The target was an archaeal methylated-DNA–[protein]-cysteine S-methyltransferase.

Target sequence: MNSLKEILGRRVFVKFLLQNNDVIAYAWHYTKERALNHMRRIMDYHLLEGKISSSRNLEEWLAKRLREVLIDGKRFRLPEIEYKNRRVYIELTKVPHGETITYGELSKRAGIRYPEMLVTLMRNPLQVLIPCHRLLTKRGTLMGFYPLGKEVKKQLLEMEMKSNKVDPIEM

Starting nanobody, numbered sequentially along the chain: EVQLVESGGGVVQPGGSLRLSCVASRITFDIFVMAWYRQTPGNQRDWLATIDMYESEEYADSVKGRFTVSRDNAKNTVYLQMNSLRPEDTALYYCRDLAYEYWGQGTLVTVSS

Predicted complex (target, then binder):
């Protein structure tokens, strides 16, 4: 079973936002304070309210959902929450496992101006489940990966490449 | 906490050039995505250019080819090189940290006709 550390390649702290016992957002970072600040920015941007919590059970739940997206190739279904600029997240969930699109193409598909779309991406309430790691620049490079950094994005993309290219086992 | 300070504004003749600077007074993140905007009285701030920490750049159509964004990570500074300036470029110019809601106070550019 892959832990969050194994999936992300780094140890992180995670805050979850719960509404009616459902996870409607989570925020992670390299310190507890930074994770909480990131959660507050997500909540402020999307005008979300709920109970902020952290627990091993919530982390295990998240690790399972991440494996379903990153390894099993399952397409995440966006919950019925009125996230700001929700169209950006909808279009991003349409990017298939192991594939990428450009930030510019996402902006066009979502009908959201480029700088506004970037802000919306940095406020992703369900990072990686809404597959923000499947974005490249038009030059084919990683722009970055807020808040955990470019190396985490690289690992997530490599993980998807491995699950798509499992070698046949010779007898 | 990050504070952003723009500088380099001034009065210039049409066809002239100016280089604006934006200094982040505290070093907090290597993953900044920085943007330049400008504003005329009574209007919304207009996006001009974005640069990420790996120097990937995007420009609004209105300035493409005339303006160049760049950065010096050692100095926590982002630059906007403005060439072939026109009277319609007269505005208050701002830098912004897209990851956080930080804006500078702005630097005024006046292109006299």

All structures and binding effects described here were predicted, and none was measured.

The first mutant was D52S + S56N + L98Y + Y100R. In the binder's CDR2, D52 lay against target M143 and S56 grazed target T137; in CDR3, L98 met target L118 and V119, and Y100 met target R41 and Y146. The combination greatly worsened predicted binding, and no reliable complex emerged. Tyrosine may have crowded the hydrophobic patch, or arginine repelled target R41.

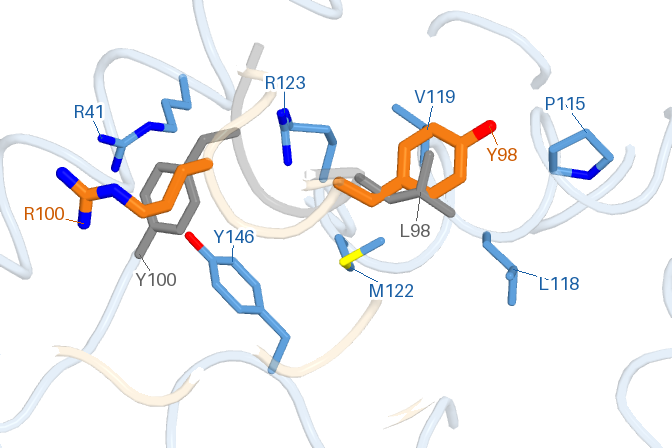
L98Y and Y100R laid onto the earlier pose near target R41, L118, V119 and Y146, with old side chains gray, new ones orange and target residues blue. In every panel, a dashed line is a polar contact in that particular model; a bond that most other predictions lack is treated as absent in the text.

A single change was made in CDR1, V33I, where valine only brushed target L118. The computed outcome was an improvement, and this mutant became the running best. Isoleucine packed against target L118 and M122, its extra carbon probably filling space between these nonpolar helix residues.

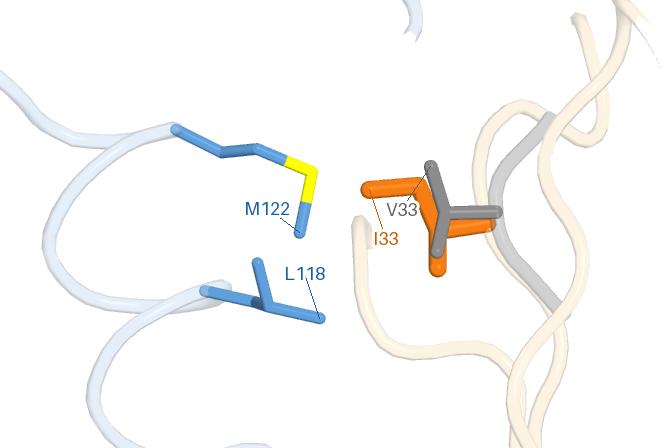
V33I beside target L118 and M122.

I33V + D52K + E57D + L98I came next. Binder I33 had contacted target L118 and M122, D52 target M143, and L98 target L118 and V119, while E57 skimmed target R139. Predicted affinity decreased sharply, leaving no trustworthy pose. Reverting position 33 presumably surrendered the earlier gain, but the other mutations could not be judged separately.

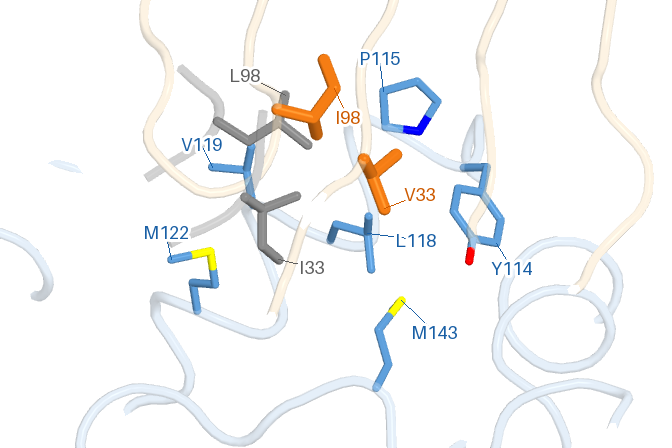
L98I and I33V near target L118, V119 and M122.

In F32L + Y54D + E58N, binder F32 had rested on target G144, F145 and Y146, and Y54 on target G144 and K150; E58 had touched target Y114 and formed a salt bridge with target K138. The modelled effect was strongly unfavorable. With no dependable structure the cause stayed unclear, though removing two rings and a charge pair together may have left too little support.

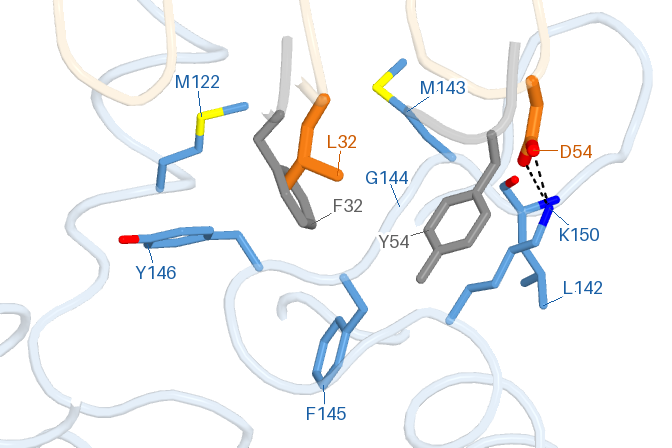
Y54D and F32L near target G144, F145, Y146 and K150.

I31T + Y54E + S56V + E101Q replaced binder I31, which had no steady contact; Y54, against target G144 and K150; S56, lightly touching target T137 and M143; and E101, lightly touching target V119. Predicted association was strongly favored over the running best, and all four were carried forward. E54 formed a salt bridge with target K150 and a hydrogen bond with target T141. V56 packed along target T137, K138 and R139, and Q101 against target V119, while T31 stayed free. The backbone of binder E57 also gained a hydrogen bond to target K138. A closer fit of CDR2 to this basic loop was a likely reason, though no mutation was isolated.

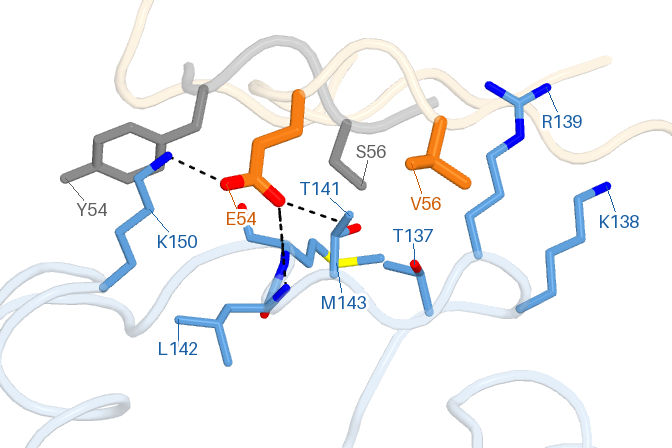
Y54E and S56V with target T137, K138, R139, T141 and K150.

T50L + E54L + E58Y + Q101R altered binder T50 and E58, both against target Y114, along with E54's bonds to target T141 and K150 and Q101's contact with target V119. It rendered the binder far less sticky in the prediction, with no credible pose. Both CDR2 salt bridges to target lysines became impossible, and added bulk around target Y114 may also have hurt.

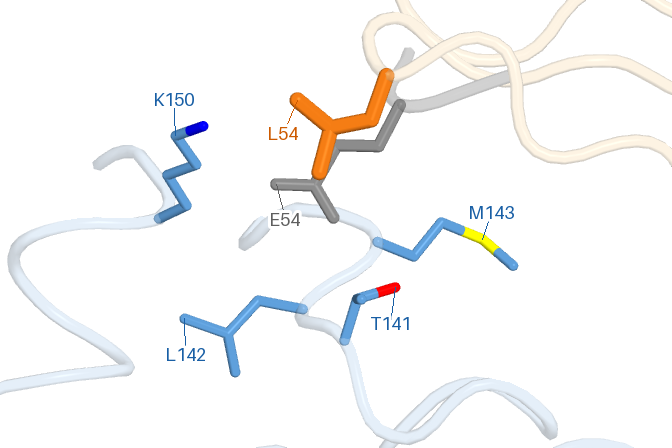
E54L near target T141 and K150.

Consider I33A + R96W + A99I + Q101Y. Binder I33 had packed against target L118, M122 and M143, R96 had paired with target E116, A99's backbone had hydrogen-bonded to target R123, and Q101 had met target V119. Predicted binding worsened greatly, and the complex could not be placed reliably. Alanine probably left a hydrophobic gap while three bulky replacements strained CDR3.

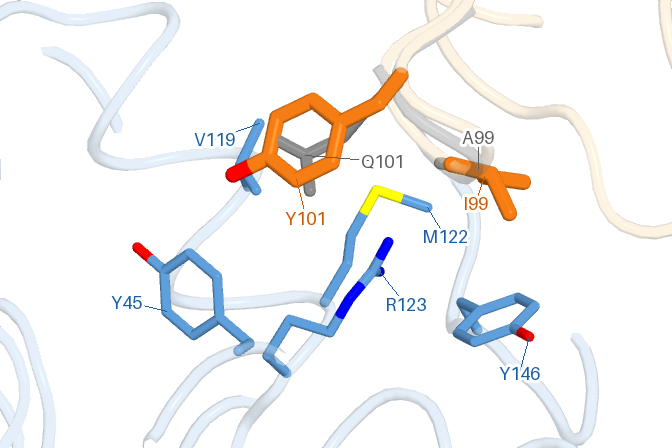
A99I and Q101Y near target V119, M122, R123 and Y146.

The changes E58H + A99T + Q101E involved the binder's contacts with target Y114 and K138, R123, and V119, respectively. The computed outcome was a decline. H58 kept target Y114 but lost K138, and E101 made only glancing contacts. T99 retained the backbone bond and added packing against target M122 and Y146. Binder T50 also lost target Y114, and V56 lost target R139, suggesting that CDR2 had loosened.

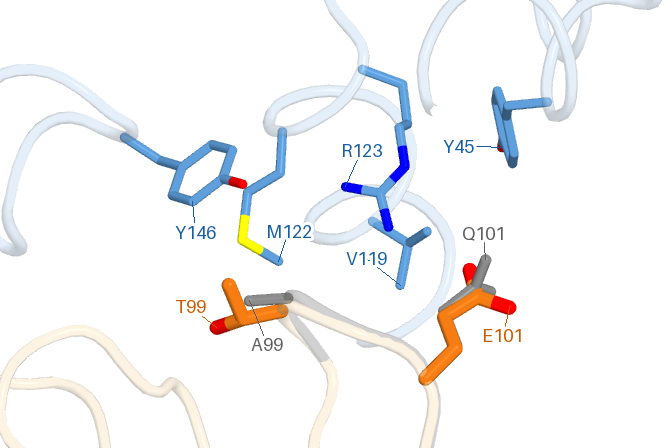
A99T and Q101E near target V119, M122, R123 and Y146.

A99T was then tested alone, at the residue whose backbone bonded to target R123. Predicted affinity held, and the running best kept alanine. Threonine again preserved the bond and reached target M122 and Y146, but binder Y37 lost target P115, perhaps offsetting the gain. The previous decline therefore more likely involved E58H or Q101E.

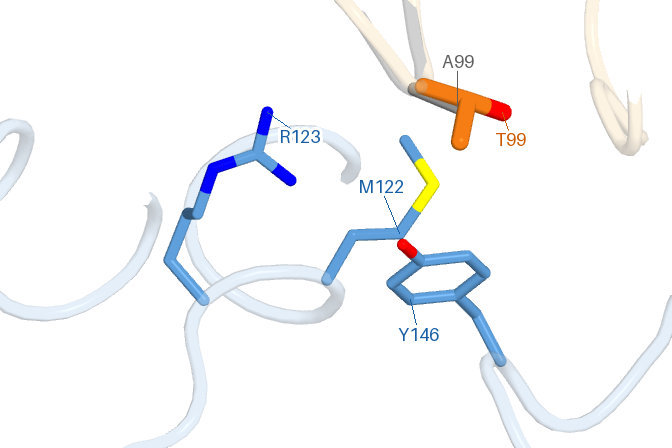
A99T with target M122, R123 and Y146.

In M53I + L98Q + Y100D, binder M53 had lacked a steady partner, L98 had covered target P115, L118 and V119, and Y100 had leaned on target R41. The modelled effect was strongly unfavorable. I53 grazed target M143, Q98 hydrogen-bonded to the backbone of target P115, and D100 formed a salt bridge with target R41. These polar bonds apparently could not repay the lost hydrophobic packing, including that on target L118.

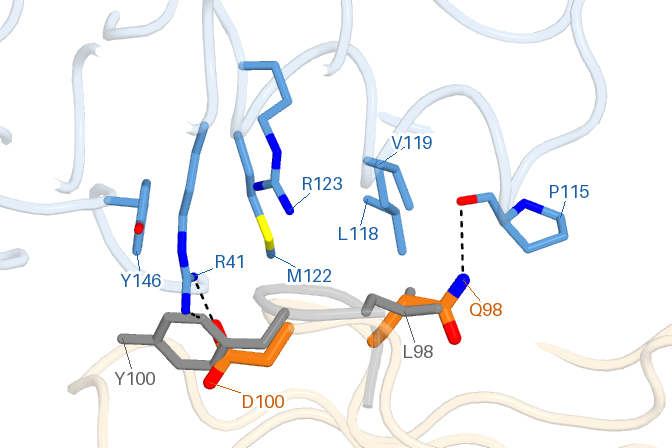
L98Q and Y100D near target R41, P115, L118 and V119.

V56I + E57H + L98M + Y100N changed binder V56, along target T137, K138 and R139; E57, backbone-bonded to target K138; L98, on target P115, L118 and V119; and Y100, on target R41. Predicted association was strongly disfavored relative to the running best. I56 shifted to target T137 and M143, H57 lost steady contact, M98 kept only target P115, and N100 hydrogen-bonded to target R41. Even conservative hydrophobic replacements seemed to fit poorly in this combination.

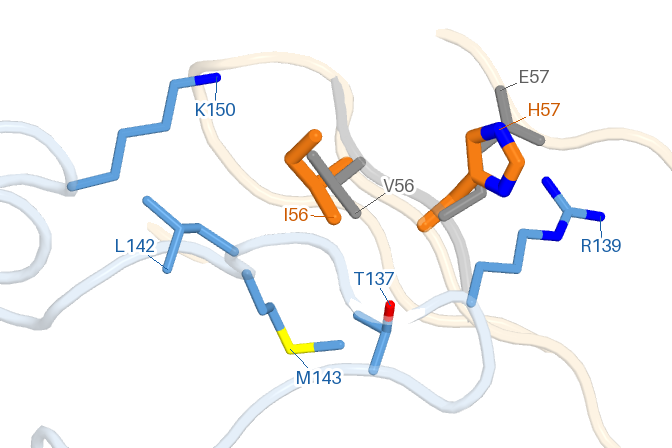
V56I and E57H near target T137, R139 and M143, with the old binder laid onto the new pose.

D30S, at a CDR1 residue with no steady target contact, left the modelled binder about as sticky as before and was not kept. Serine found no partner either, which probably explained the indifference.

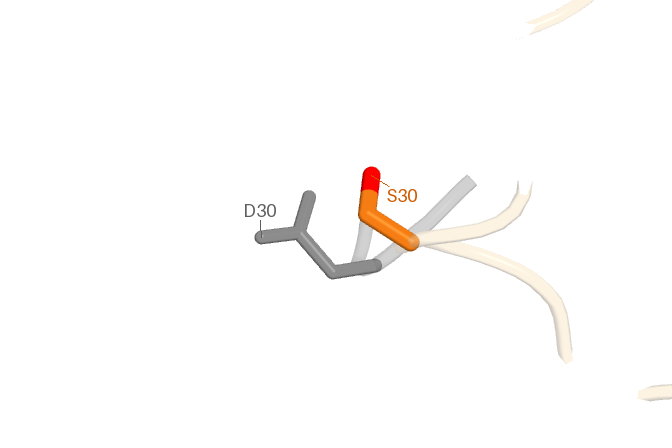
D30S, with no target residue close enough to be drawn.

Take I33Y + D52F + E58Q + Y100L. Binder I33 had sat among target L118, M122 and M143, D52 beside target M143, E58 at target Y114 and K138, and Y100 at target R41. Predicted binding became far worse, without a convincing pose. Two new aromatic rings may have overfilled the space around target M143.

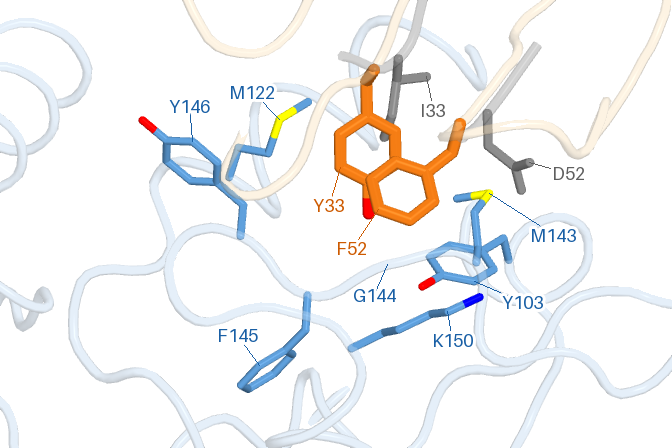
I33Y and D52F near target M122, M143 and Y146.

The changes M53T + E54A + E58N + A99T replaced the uncontacted binder M53, the two glutamates paired with target K150 and K138, and the alanine bonded to target R123. The computed outcome was essentially no change, and the running best stayed. Both salt bridges vanished, but T53 hydrogen-bonded to the backbone of target G144 and N58 to target Y114, while T99 added its packing on target M122 and Y146. The salt bridges thus seemed dispensable when other contacts compensated.

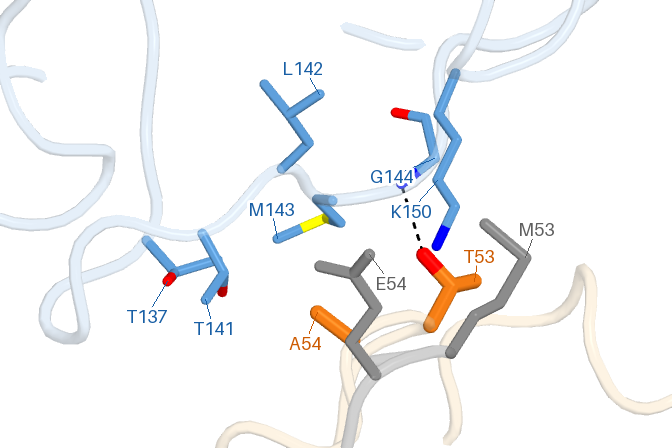
E54A and M53T near target T141, M143, G144 and K150.

V56T + E58G + L98V + Y100H altered the binder's contacts with target T137 to R139, with target Y114 and K138, with the patch around target L118, and with target R41, respectively. Predicted affinity decreased steeply, and no pose could be trusted. Smaller or more polar side chains probably thinned the packing at several places at once.

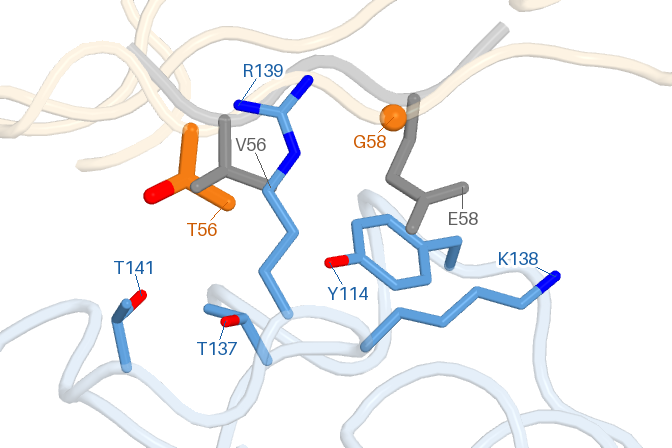
V56T and E58G near target Y114, T137, K138 and R139.

In F32L + E54D + Q101E, binder F32 no longer had a steady contact, E54 bonded to target T141 and K150, and Q101 touched target V119. The modelled effect was favorable, and this mutant became the running best. D54 kept only the salt bridge with target K150, L32 stayed free, and E101 skimmed target V119 and R123. Binder M53 now packed against target M143, perhaps because the shorter acid drew CDR2 closer, although the contacts did not clearly explain the gain. L32 and D54 had both appeared in the fourth mutant, so their effects seemed to depend on context.

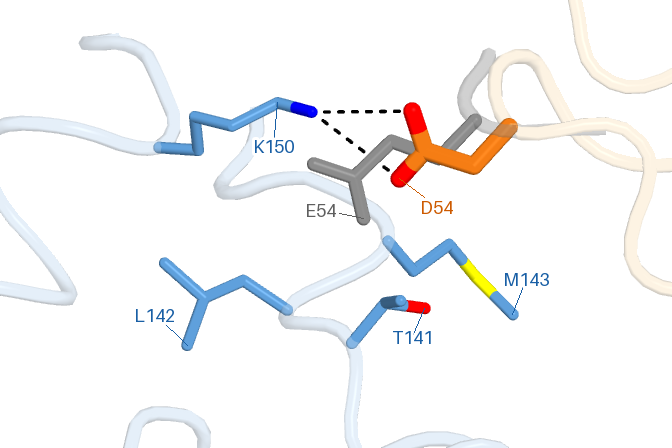
E54D near target T141, M143 and K150.

For the binder carrying T50N, where threonine had packed against target Y114, predicted association was strongly disfavored relative to the running best. No reliable complex was obtained. Asparagine is similar in size but more polar and lacks threonine's β-branch and methyl group, which may have mattered against the ring.

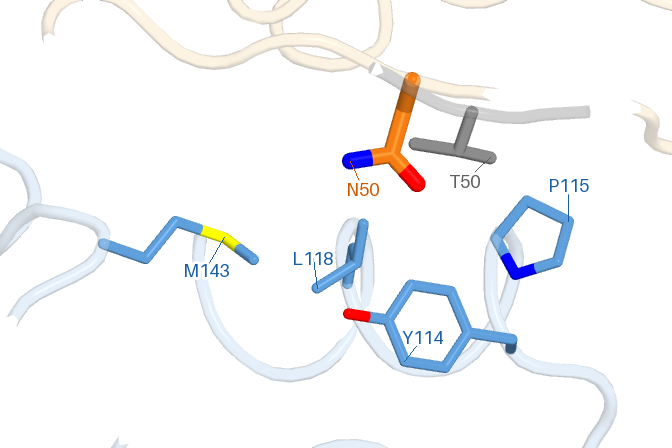
T50N near target Y114, P115, L118 and M143.

T50W replaced the same threonine against target Y114 and rendered the modelled binder far less sticky, again without a dependable pose. The indole was probably too large, suggesting a snug site sensitive to both size and shape.

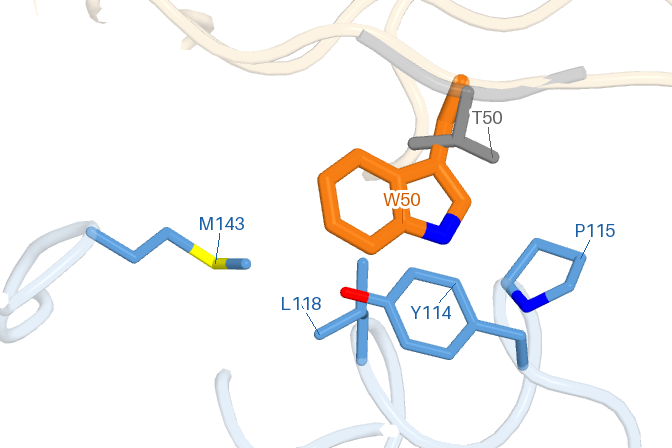
T50W laid onto the earlier pose near target Y114, P115, L118 and M143.

The best design overall was the sixteenth mutant, which differed from the start by I31T + F32L + V33I + Y54D + S56V. It had a confidently modelled interface and far better predicted binding.

Final sequence: EVQLVESGGGVVQPGGSLRLSCVASRITFDTLIMAWYRQTPGNQRDWLATIDMDEVEEYADSVKGRFTVSRDNAKNTVYLQMNSLRPEDTALYYCRDLAYEYWGQGTLVTVSS

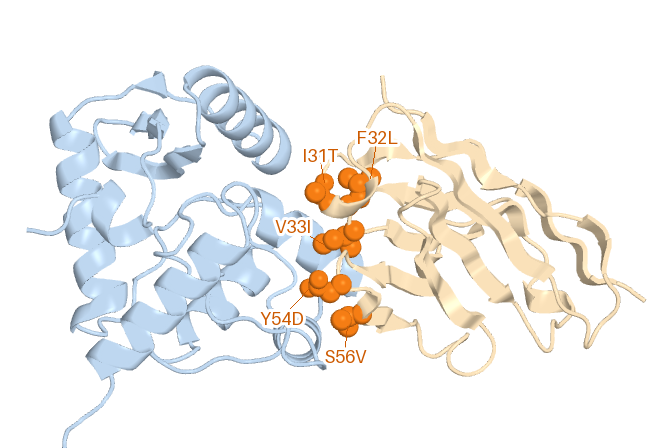
The final complex, with the target pale blue, the binder pale orange and side chains differing from the start as orange spheres.

The predictions favored closely fitted side chains on the target's hydrophobic helical surface: binder I33 against target L118, M122 and M143, L98 against target P115, L118 and V119, and W47 and the compact T50 against target Y114. Along the target's basic loop, they favored valine at binder position 56, a backbone hydrogen bond from 57, and acids at 54 and 58 facing target K150 and K138, although those salt bridges were replaceable. Binder D52 and M53 lay against target M143, a small residue at 99 bonded through its backbone to target R123, and Y100 packed on target R41.

The predictions argued most directly against asparagine or tryptophan at binder position 50. Replacing D52, L98 or Y100, or putting alanine or tyrosine at 33, always accompanied large predicted losses, but only in combined mutants. They also gave no support to trading hydrophobic packing in CDR3 for new polar bonds.